The starting design was an antibody Fv modelled against the MTTase N-terminal domain of tRNA-2-methylthio-N(6)-dimethylallyladenosine synthase from Thermosynechococcus vestitus.

Target: RRYYITTFGCQMNKADSERMAGILEAMGLELAAEPDEADVLLYNTCTIRDNAEQKLYSYLGRQAKRKHQDPNLTLIVAGCVAQQEGEQLLRRVPEVDLVMGPQYANRLGELLEQVWN

Starting design: VH: QVQLQQSGPRLVRPSQTLSLTCAISGDSISNVLAMWSWIRQSPSRGLEWLGRTFVGDRQINDYAVSVKSRITVNPDTSRNQFTLQLNSVTPEDTALYYCARLYKSLLQLGYYFDYWGQGTLVTVSS VL: QSALTQPASVSGSPGQSITISCTGTSSDDGNLNYVSWYQQHPDKAPKVLLYEVSKRASGVSSRFSGSKSGNTASLTISGLQAEDQADYHCSSPAKGGQQVFGGGTKLTVL

The predicted pose of the binder on its target:
């Protein structure tokens, strides 16, 4: 399995993305060259600014279409936006599998292994 | 407590439209953690998923390939219910019909059918 | 015909363990990472036992466990009891926004 993480926002968000990448790699996943080659896509964002939010939803919309053709795609949204607006996000993009606030970043491996192994 | 109450006719003539209603109590049809589904069961085919509706910023419907040309699932947010319409029925559409909630929590990856209606046996015959 | 293959019947004696399989053959057969399992007694609606392969729904006994290997998911019932006699169904999402069920397995407790 291959993963890709797209990170929006601050230095703290980048640190969380590095931690989650380390967890995924410890589970045996390899970094994909691009999002369309990944089996696990994670969008980590802390910003609530309109242009970053618009980009997030544009990426999610494209990946939701791909998930329809590849049900093995795991689509994850993490970070402060996930914590604050989880239901609103699912109202727009119900294809998102996991909405994970920053306090759950270290549990990513547990949450995925419950379905993979 | 979530409950799904089904209603609709139990006898339908061939070539007519089968129409069933599922009324929801204890939850909202607009619950973004839920999709509202129709499933039927017959001795020859077992459980067969027919379709579902999701009500969020958009309405998103998915239908089983086997019935896609004949089926419509309509949510009614003002009455907190959803309907099944299956056109041009034949005796092979005779089955026990269920509505069900397909649900997940925010920290879950997958959905499952956690609440089911009582079932409606629909007979298609002349 | 069902996209997911289950044995038509399985039997066991009280106290024994039995396993019911649910097999897909391609991406069109379903994503077994999200498989869920349902128990159905006669004249009753199905009731969820497991979801996400191995997670037990609320109130479900630990005698029910789940696993997956390759394209096969398995439901294991340990310490078989008379009230376990029922039909068992697997389900998963599949390509094109589909949801699929297995053909069902009738469990007889001897």
């Amino acid at each position: 399995r291959r993963y890709y993480i797209t990170t929006f926002g601050c230095q703290m968000n980048k640190a969380d993305s590095e931690r989650m990448a380390g967890i995924l790699e410890a589970m045996g996943l390899e970094l994909a060259a691009e999002p369309d080659e990944a089996d696990v896509l994670l969008y980590n964002t802390c910003t609530i600014r309109d242009n970053a939010e618009q980009k997030l939803y544009s990426y999610l919309g494209r990946q939701a279409k791909r998930k329809h053709q590849d049900p093995n795609l795991t689509l994850i949204v993490a970070g402060c936006v996930a914590q604050q607006e989880g239901e609103q996000l699912l109202r727009r993009v119900p294809e998102v599998d996991l909405v994970m606030g920053p306090q759950y970043a270290n549990r990513l491996g547990e949450l995925l292994e419950q379905v993979w192994n | 407590q979530v409950q799904l109450q089904q209603s609709g006719p139990r006898l339908v003539r061939p070539s007519q439209t089968l129409s069933l209603t599922c009324a929801i109590s204890g939850d909202s049809i607009s619950n973004v953690l839920a999709m509202w589904s129709w499933i039927r069961q017959s001795p020859s085919r077992g459980l067969e998923w027919l379709g579902r509706t999701f009500v969020g910023d958009r309405q998103i419907n998915d239908y089983a390939v086997s019935v896609k040309s004949r089926i419509t699932v309509n949510p009614d947010t003002s009455r907190n219910q959803f309907t099944l319409q299956l056109n041009s029925v034949t005796p092979e559409d005779t089955a026990l019909y269920y509505c069900a909630r397909l649900y997940k929590s925010l920290l879950q990856l997958g959905y499952y059918f956690d609440y089911w209606g009582q079932g409606t046996l629909v007979t298609v015959s002349s | 015909q069902s996209a997911l293959t289950q044995p038509a019947s399985v039997s066991g004696s009280p106290g024994q363990s039995i396993t019911i399989s649910c097999t897909g053959t391609s991406s069109d057969d379903g994503n077994l990472n999200y498989v869920s399992w349902y128990q159905q007694h006669p004249d009753k609606a199905p009731k969820v036992l497991l979801y996400e392969v191995s997670k037990r729904a609320s109130g479900v006994s630990s005698r029910f466990s789940g696993s997956k290997s390759g394209n096969t998911a398995s439901l294991t019932i340990s310490g078989l009891q008379a009230e376990d006699q029922a039909d068992y169904h697997c389900s998963s999402p599949a390509k094109g926004g589909q949801q699929v069920f297995g053909g069902g397995t009738k469990l007889t407790v001897l």

Every structure and binding outcome here was computed, not measured. Binder residues carry H: (heavy) or L: (light), target residues have no prefix, and numbering is sequential along each chain.

CDR-H3 laid H:L106, H:L107 and H:L109 across a largely hydrophobic surface that included L90, L98, V99 and Y104. H:V32 and H:D57 met the helix bearing R91, while H:F54 and H:I60 rested against P94. The light chain reached H68, P71 and the stretch from Q114 to W116. This design was the first template, meaning the best design so far, on which new mutations were made.

## Design 1: a CDR-H2 glycine

With H:G56->D, the binder was predicted to bind far less avidly. The glycine had only grazed R91, and the mutant could not be placed reliably. An acid beside an arginine looks attractive, but this position may have needed glycine's small size or backbone freedom.

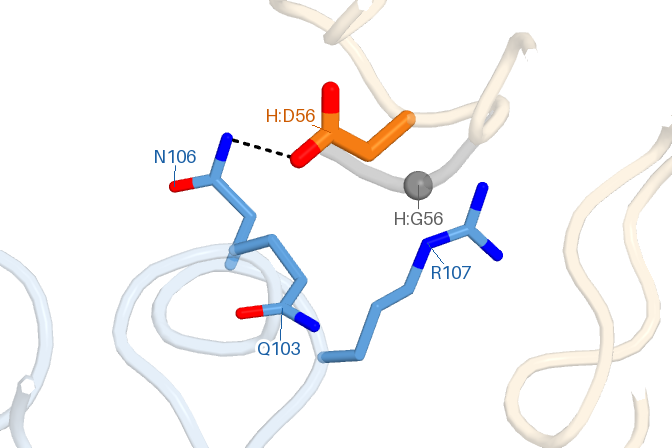
H:G56->D, with the old binder overlaid on the new pose, the old residue gray, the new orange, and target Q103, N106 and R107 blue. These views use one predicted model apiece and draw its polar contacts as dashes; some don't hold up in repeat predictions, and the text doesn't count them.

## Design 2: three loops

The variant with H:V32->A, H:K104->I and L:S27->L was expected to bind far less avidly than the template. H:V32 had nestled against E87, L90 and R91, H:K104 had hydrogen-bonded to the D97 backbone, and L:S27 had brushed P71. No dependable pose emerged. Alanine offers less surface and isoleucine's side chain cannot donate a hydrogen bond, but no single mutation could be blamed.

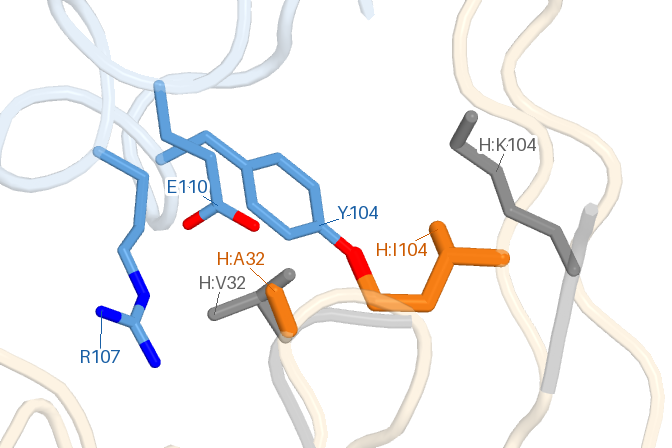
H:V32->A and H:K104->I in overlay, with target Y104, R107 and E110.

## Design 3: a CDR-L1 aspartate

In terms of predicted binding, L:D28->V made the binder far inferior to the template. The aspartate had no lasting target contact, so contacts did not explain why the pose became uncertain. Perhaps it supported the shape of its own loop.

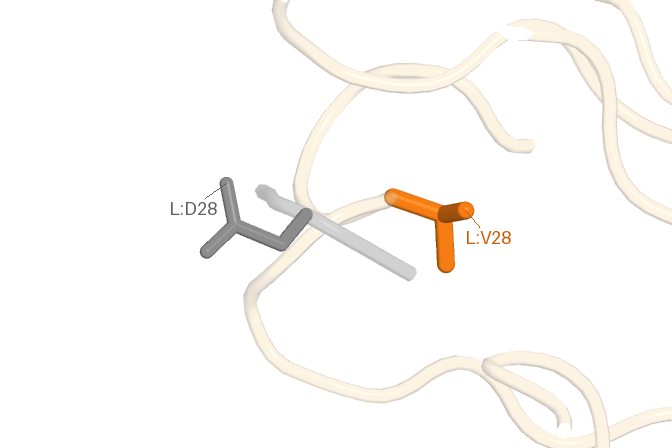
L:D28->V in overlay, with no target residue near enough to draw.

## Design 4: a CDR-H1 valine

With H:V32->H, the binder was modelled as binding much less avidly. Valine's fit against E87, L90 and R91 gave way to an unresolved placement. Histidine is larger and more polar, and probably suited this snug site poorly.

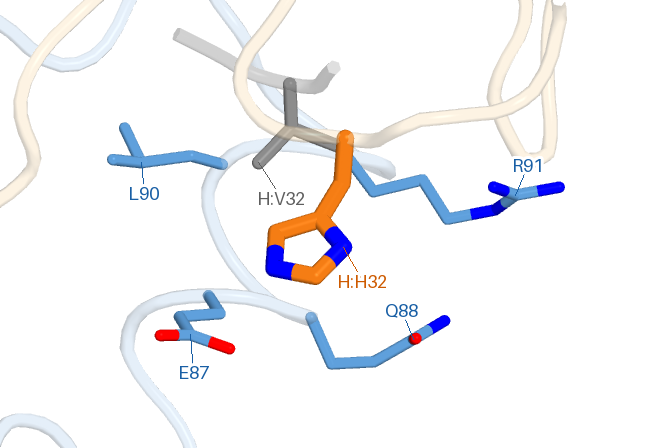
H:V32->H with target E87, Q88, L90 and R91.

## Design 5: a CDR-H3 leucine

The H:L106->Y variant was predicted to bind far more avidly than the template, and replaced it. Tyrosine lay against G86, L90 and V99 as leucine had, although this model lacked the backbone hydrogen bond to V99. Since the partners were unchanged, the broad ring may simply have covered them better, especially where G86 left room.

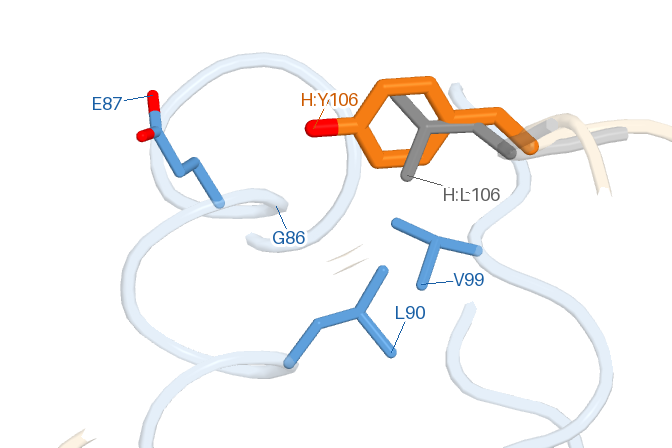
H:L106->Y with target G86, E87, L90 and V99.

## Design 6: CDR-H1 and CDR-L1

In terms of computed binding, H:S30->D, L:D29->T and L:L32->I left the binder on par with the template, and were not kept. Previously out of steady contact, heavy position 30 now hydrogen-bonded to R91 through its backbone, while both light positions stayed clear of the target. L:G97 also gained a backbone bond with H68. Extra hydrogen bonds thus did not guarantee a predicted gain.

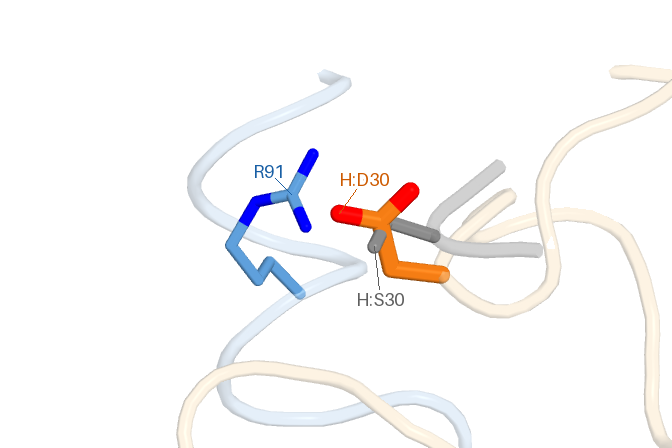
H:S30->D with target R91.

## Design 7: along CDR-H3

With H:K104->H, H:L107->R and H:Q108->M, the binder was expected to bind far less avidly. In the template, the lysine bonded to the D97 backbone, the leucine leaned on Y104, and the glutamine skimmed D97 and L98. The mutant found no convincing pose. Shortening the donor or putting charge on a hydrophobic surface could each have hurt, but their effects were not separated.

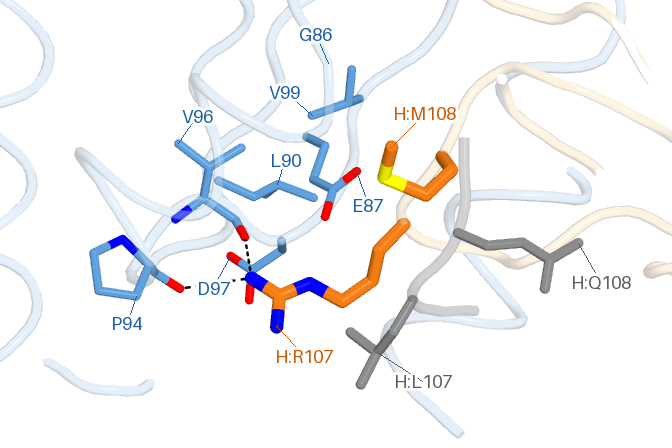
H:L107->R and H:Q108->M in overlay, with target residues including L90, P94, D97 and V99.

## Design 8: a CDR-H2 phenylalanine

The H:F54->Y variant was predicted to bind much less avidly than the template. Phenylalanine had rested on P94, a typical pairing of an aromatic ring with proline. One added hydroxyl left the placement uncertain, possibly because it lacked room or a polar partner.

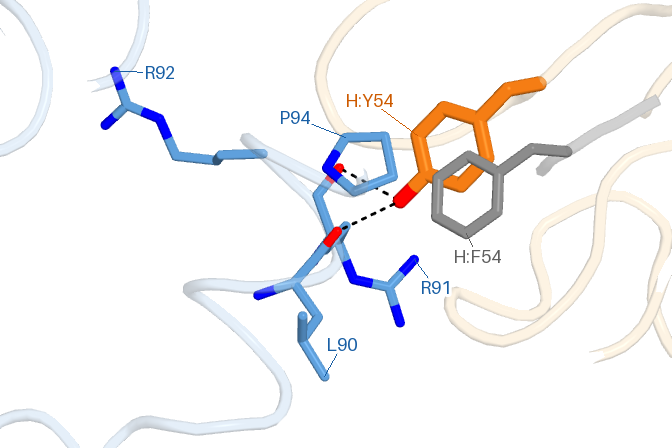
H:F54->Y with target L90, R91, R92 and P94.

## Design 9: heavy position 56

In terms of modelled binding, H:G56->E made the binder far inferior to the template. Glycine had sat lightly against R91, whereas glutamate gave no trustworthy pose. The longer acid fared like aspartate, suggesting that reach was not the problem.

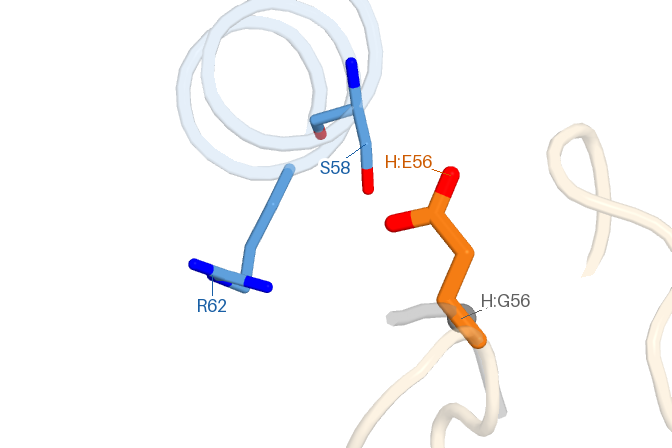
H:G56->E in overlay, with target S58 and R62.

## Design 10: CDR-H1 and CDR-L3

With H:S30->D, H:M35->W and L:P93->Q, the binder was predicted to bind more avidly, and became the template. Unlike the serine, H:D30 formed a salt bridge with R91, and elsewhere L:N31 gained a hydrogen bond to N72. H:M35 had brushed P94, but the tryptophan made no persistent contact, nor did either residue at light position 93. The salt bridge was a tempting explanation, but three mutations had arrived together.

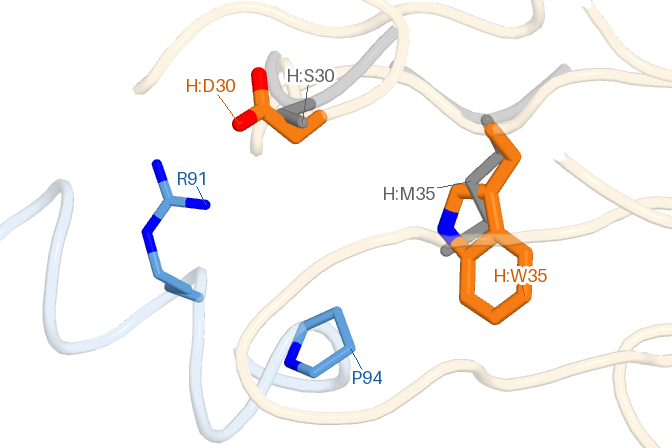
H:S30->D and H:M35->W with target R91 and P94.

## Design 11: heavy position 106

The H:Y106->Q variant was expected to bind far less avidly than the template. There, tyrosine had covered G86, L90 and V99 and showed the backbone bond to V99. Glutamine yielded no reliable pose although it has the same backbone atoms, which suggested that the patch required nonpolar surface like that of leucine or tyrosine.

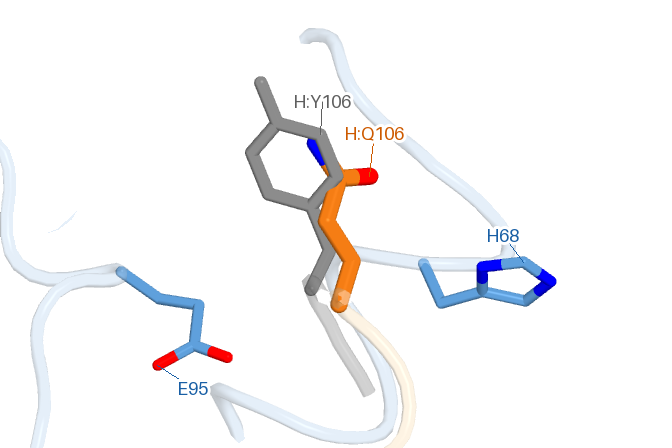
H:Y106->Q in overlay, with target H68 and E95.

## Design 12: CDR-H1 and CDR-L3 revisited

In terms of predicted binding, H:I29->V, H:D30->S and L:Q93->P left the binder level with the template, which was retained. None of the new residues held a target contact. The H:D30 salt bridge disappeared, along with the L:N31 bond to N72 and the L:K95 contact with P71. In exchange, H:D57 formed a salt bridge with R91, and the backbones of L:D29 and L:G96 bonded to N72 and H68 respectively.

H:D30 therefore seemed dispensable. The surviving H:W35 may have supplied the earlier gain indirectly, though H:I29->V clouded that comparison.

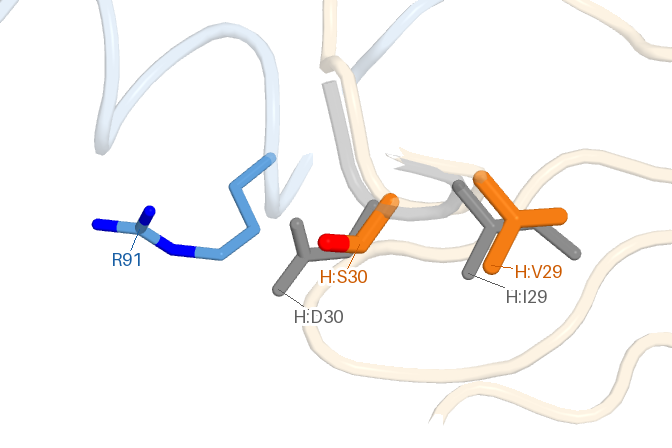
H:D30->S and H:I29->V with target R91.

## Design 13: a CDR-L2 lysine

With L:K55->Q, the binder was computed to bind slightly more avidly, and the mutation was carried forward. Glutamine stayed against Q114 but lost lysine's hydrogen bond to it, while H:L109 picked up a contact with T74. A small resettling of the interface may have accounted for the difference.

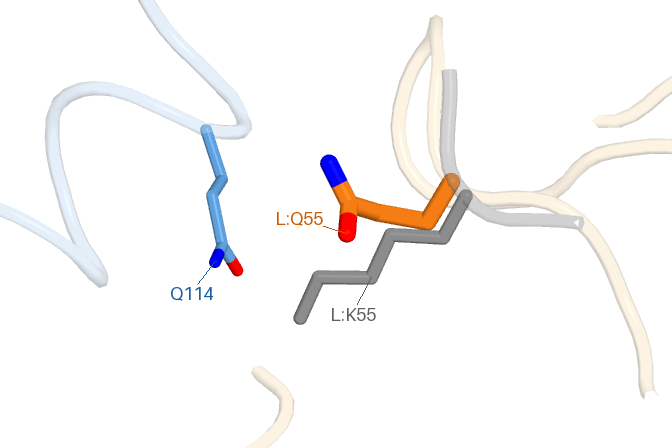
L:K55->Q with target Q114.

## Design 14: a CDR-H2 aspartate

The H:D57->Q variant was predicted to bind far less avidly than the template. Aspartate had lain against R91 and R92, sharing a backbone hydrogen bond with R91, whereas glutamine left the pose unsettled. A short, negative side chain plausibly suited these arginines better than a longer, neutral one.

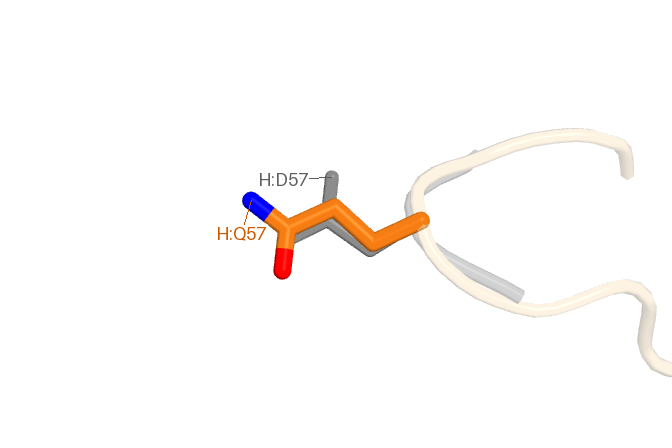
H:D57->Q in overlay, with no target residue near enough to draw.

## Design 15: an aromatic at heavy position 56

In terms of expected binding, H:G56->W made the binder far inferior to the template. Glycine's glancing contact with R91 gave way to no credible placement. A neutral aromatic had now behaved like both acids, pointing to space or backbone geometry more than charge.

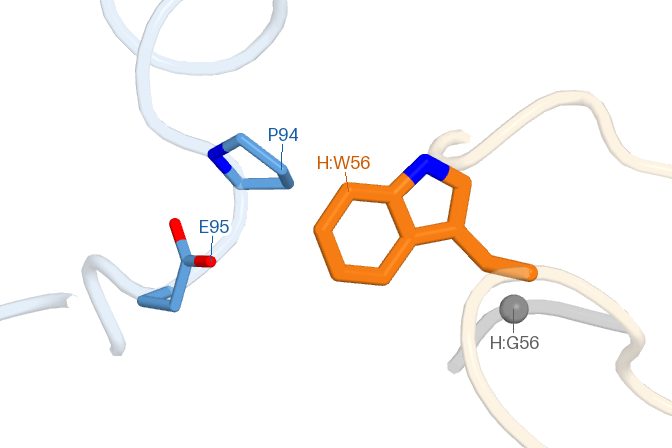
H:G56->W in overlay, with target P94 and E95.

## Design 16: a CDR-L3 glycine

With L:G97->Q, the binder was predicted to bind about as before, and the template stood. Glutamine settled against H68, which glycine had only skimmed. R91 gained a hydrogen bond with the H:G56 backbone and a salt bridge with H:D57, and the L:N31 backbone bonded to N72. However, H:D62 lost its bond to H68, H:L107 left L111, and H:L109 left T74, so the changes apparently cancelled.

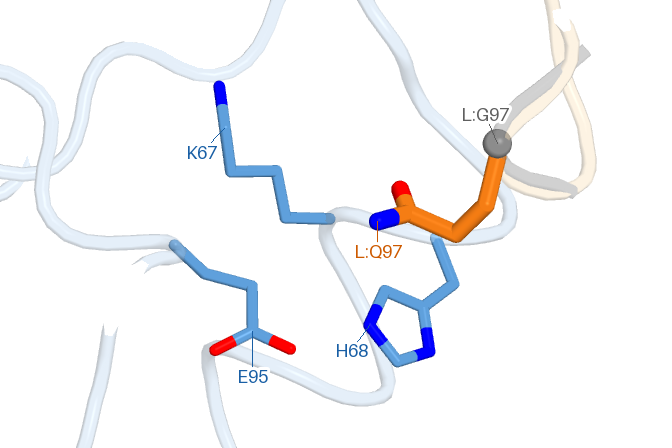
L:G97->Q with target K67, H68 and E95.

## What the predictions favored

Design 13 was the best overall, with a confidently modelled interface and far better predicted binding than the start. It carried H:S30->D, H:M35->W, H:L106->Y, L:K55->Q and L:P93->Q.

Final design: VH: QVQLQQSGPRLVRPSQTLSLTCAISGDSIDNVLAWWSWIRQSPSRGLEWLGRTFVGDRQINDYAVSVKSRITVNPDTSRNQFTLQLNSVTPEDTALYYCARLYKSYLQLGYYFDYWGQGTLVTVSS VL: QSALTQPASVSGSPGQSITISCTGTSSDDGNLNYVSWYQQHPDKAPKVLLYEVSQRASGVSSRFSGSKSGNTASLTISGLQAEDQADYHCSSQAKGGQQVFGGGTKLTVL

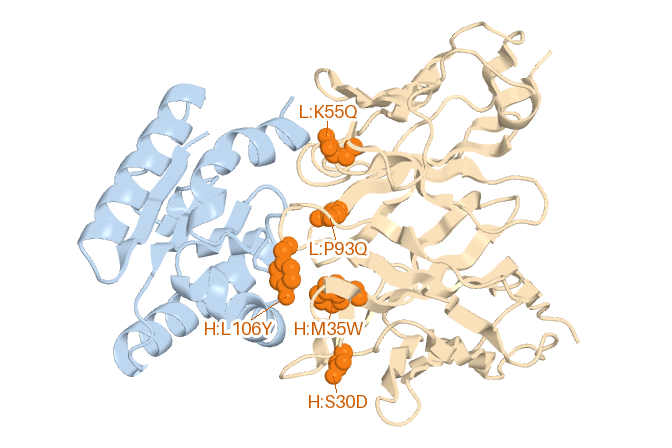
The final complex, with the target pale blue, the binder pale orange, and side chains that differ from the start as orange spheres.

The predictions favored a hydrophobic centre built by CDR-H3: an aromatic H:Y106 on L90, H:L107 on Y104 and L111, and H:L109 near L98 and V115, with H:K104 bonding to the D97 backbone. Around R91 and P94, they preferred a compact, nonpolar H:V32, an acidic H:D57, and the plain ring of H:F54 alongside H:I60. The light-chain rim accepted neutral, polar glutamine beside Q114 and H68.

They disfavored glutamine at heavy positions 57 and 106, histidine at 32, a hydroxyl on H:F54, and every replacement tried for H:G56. They also favored keeping L:D28, a reminder that a residue can matter without steadily touching the target.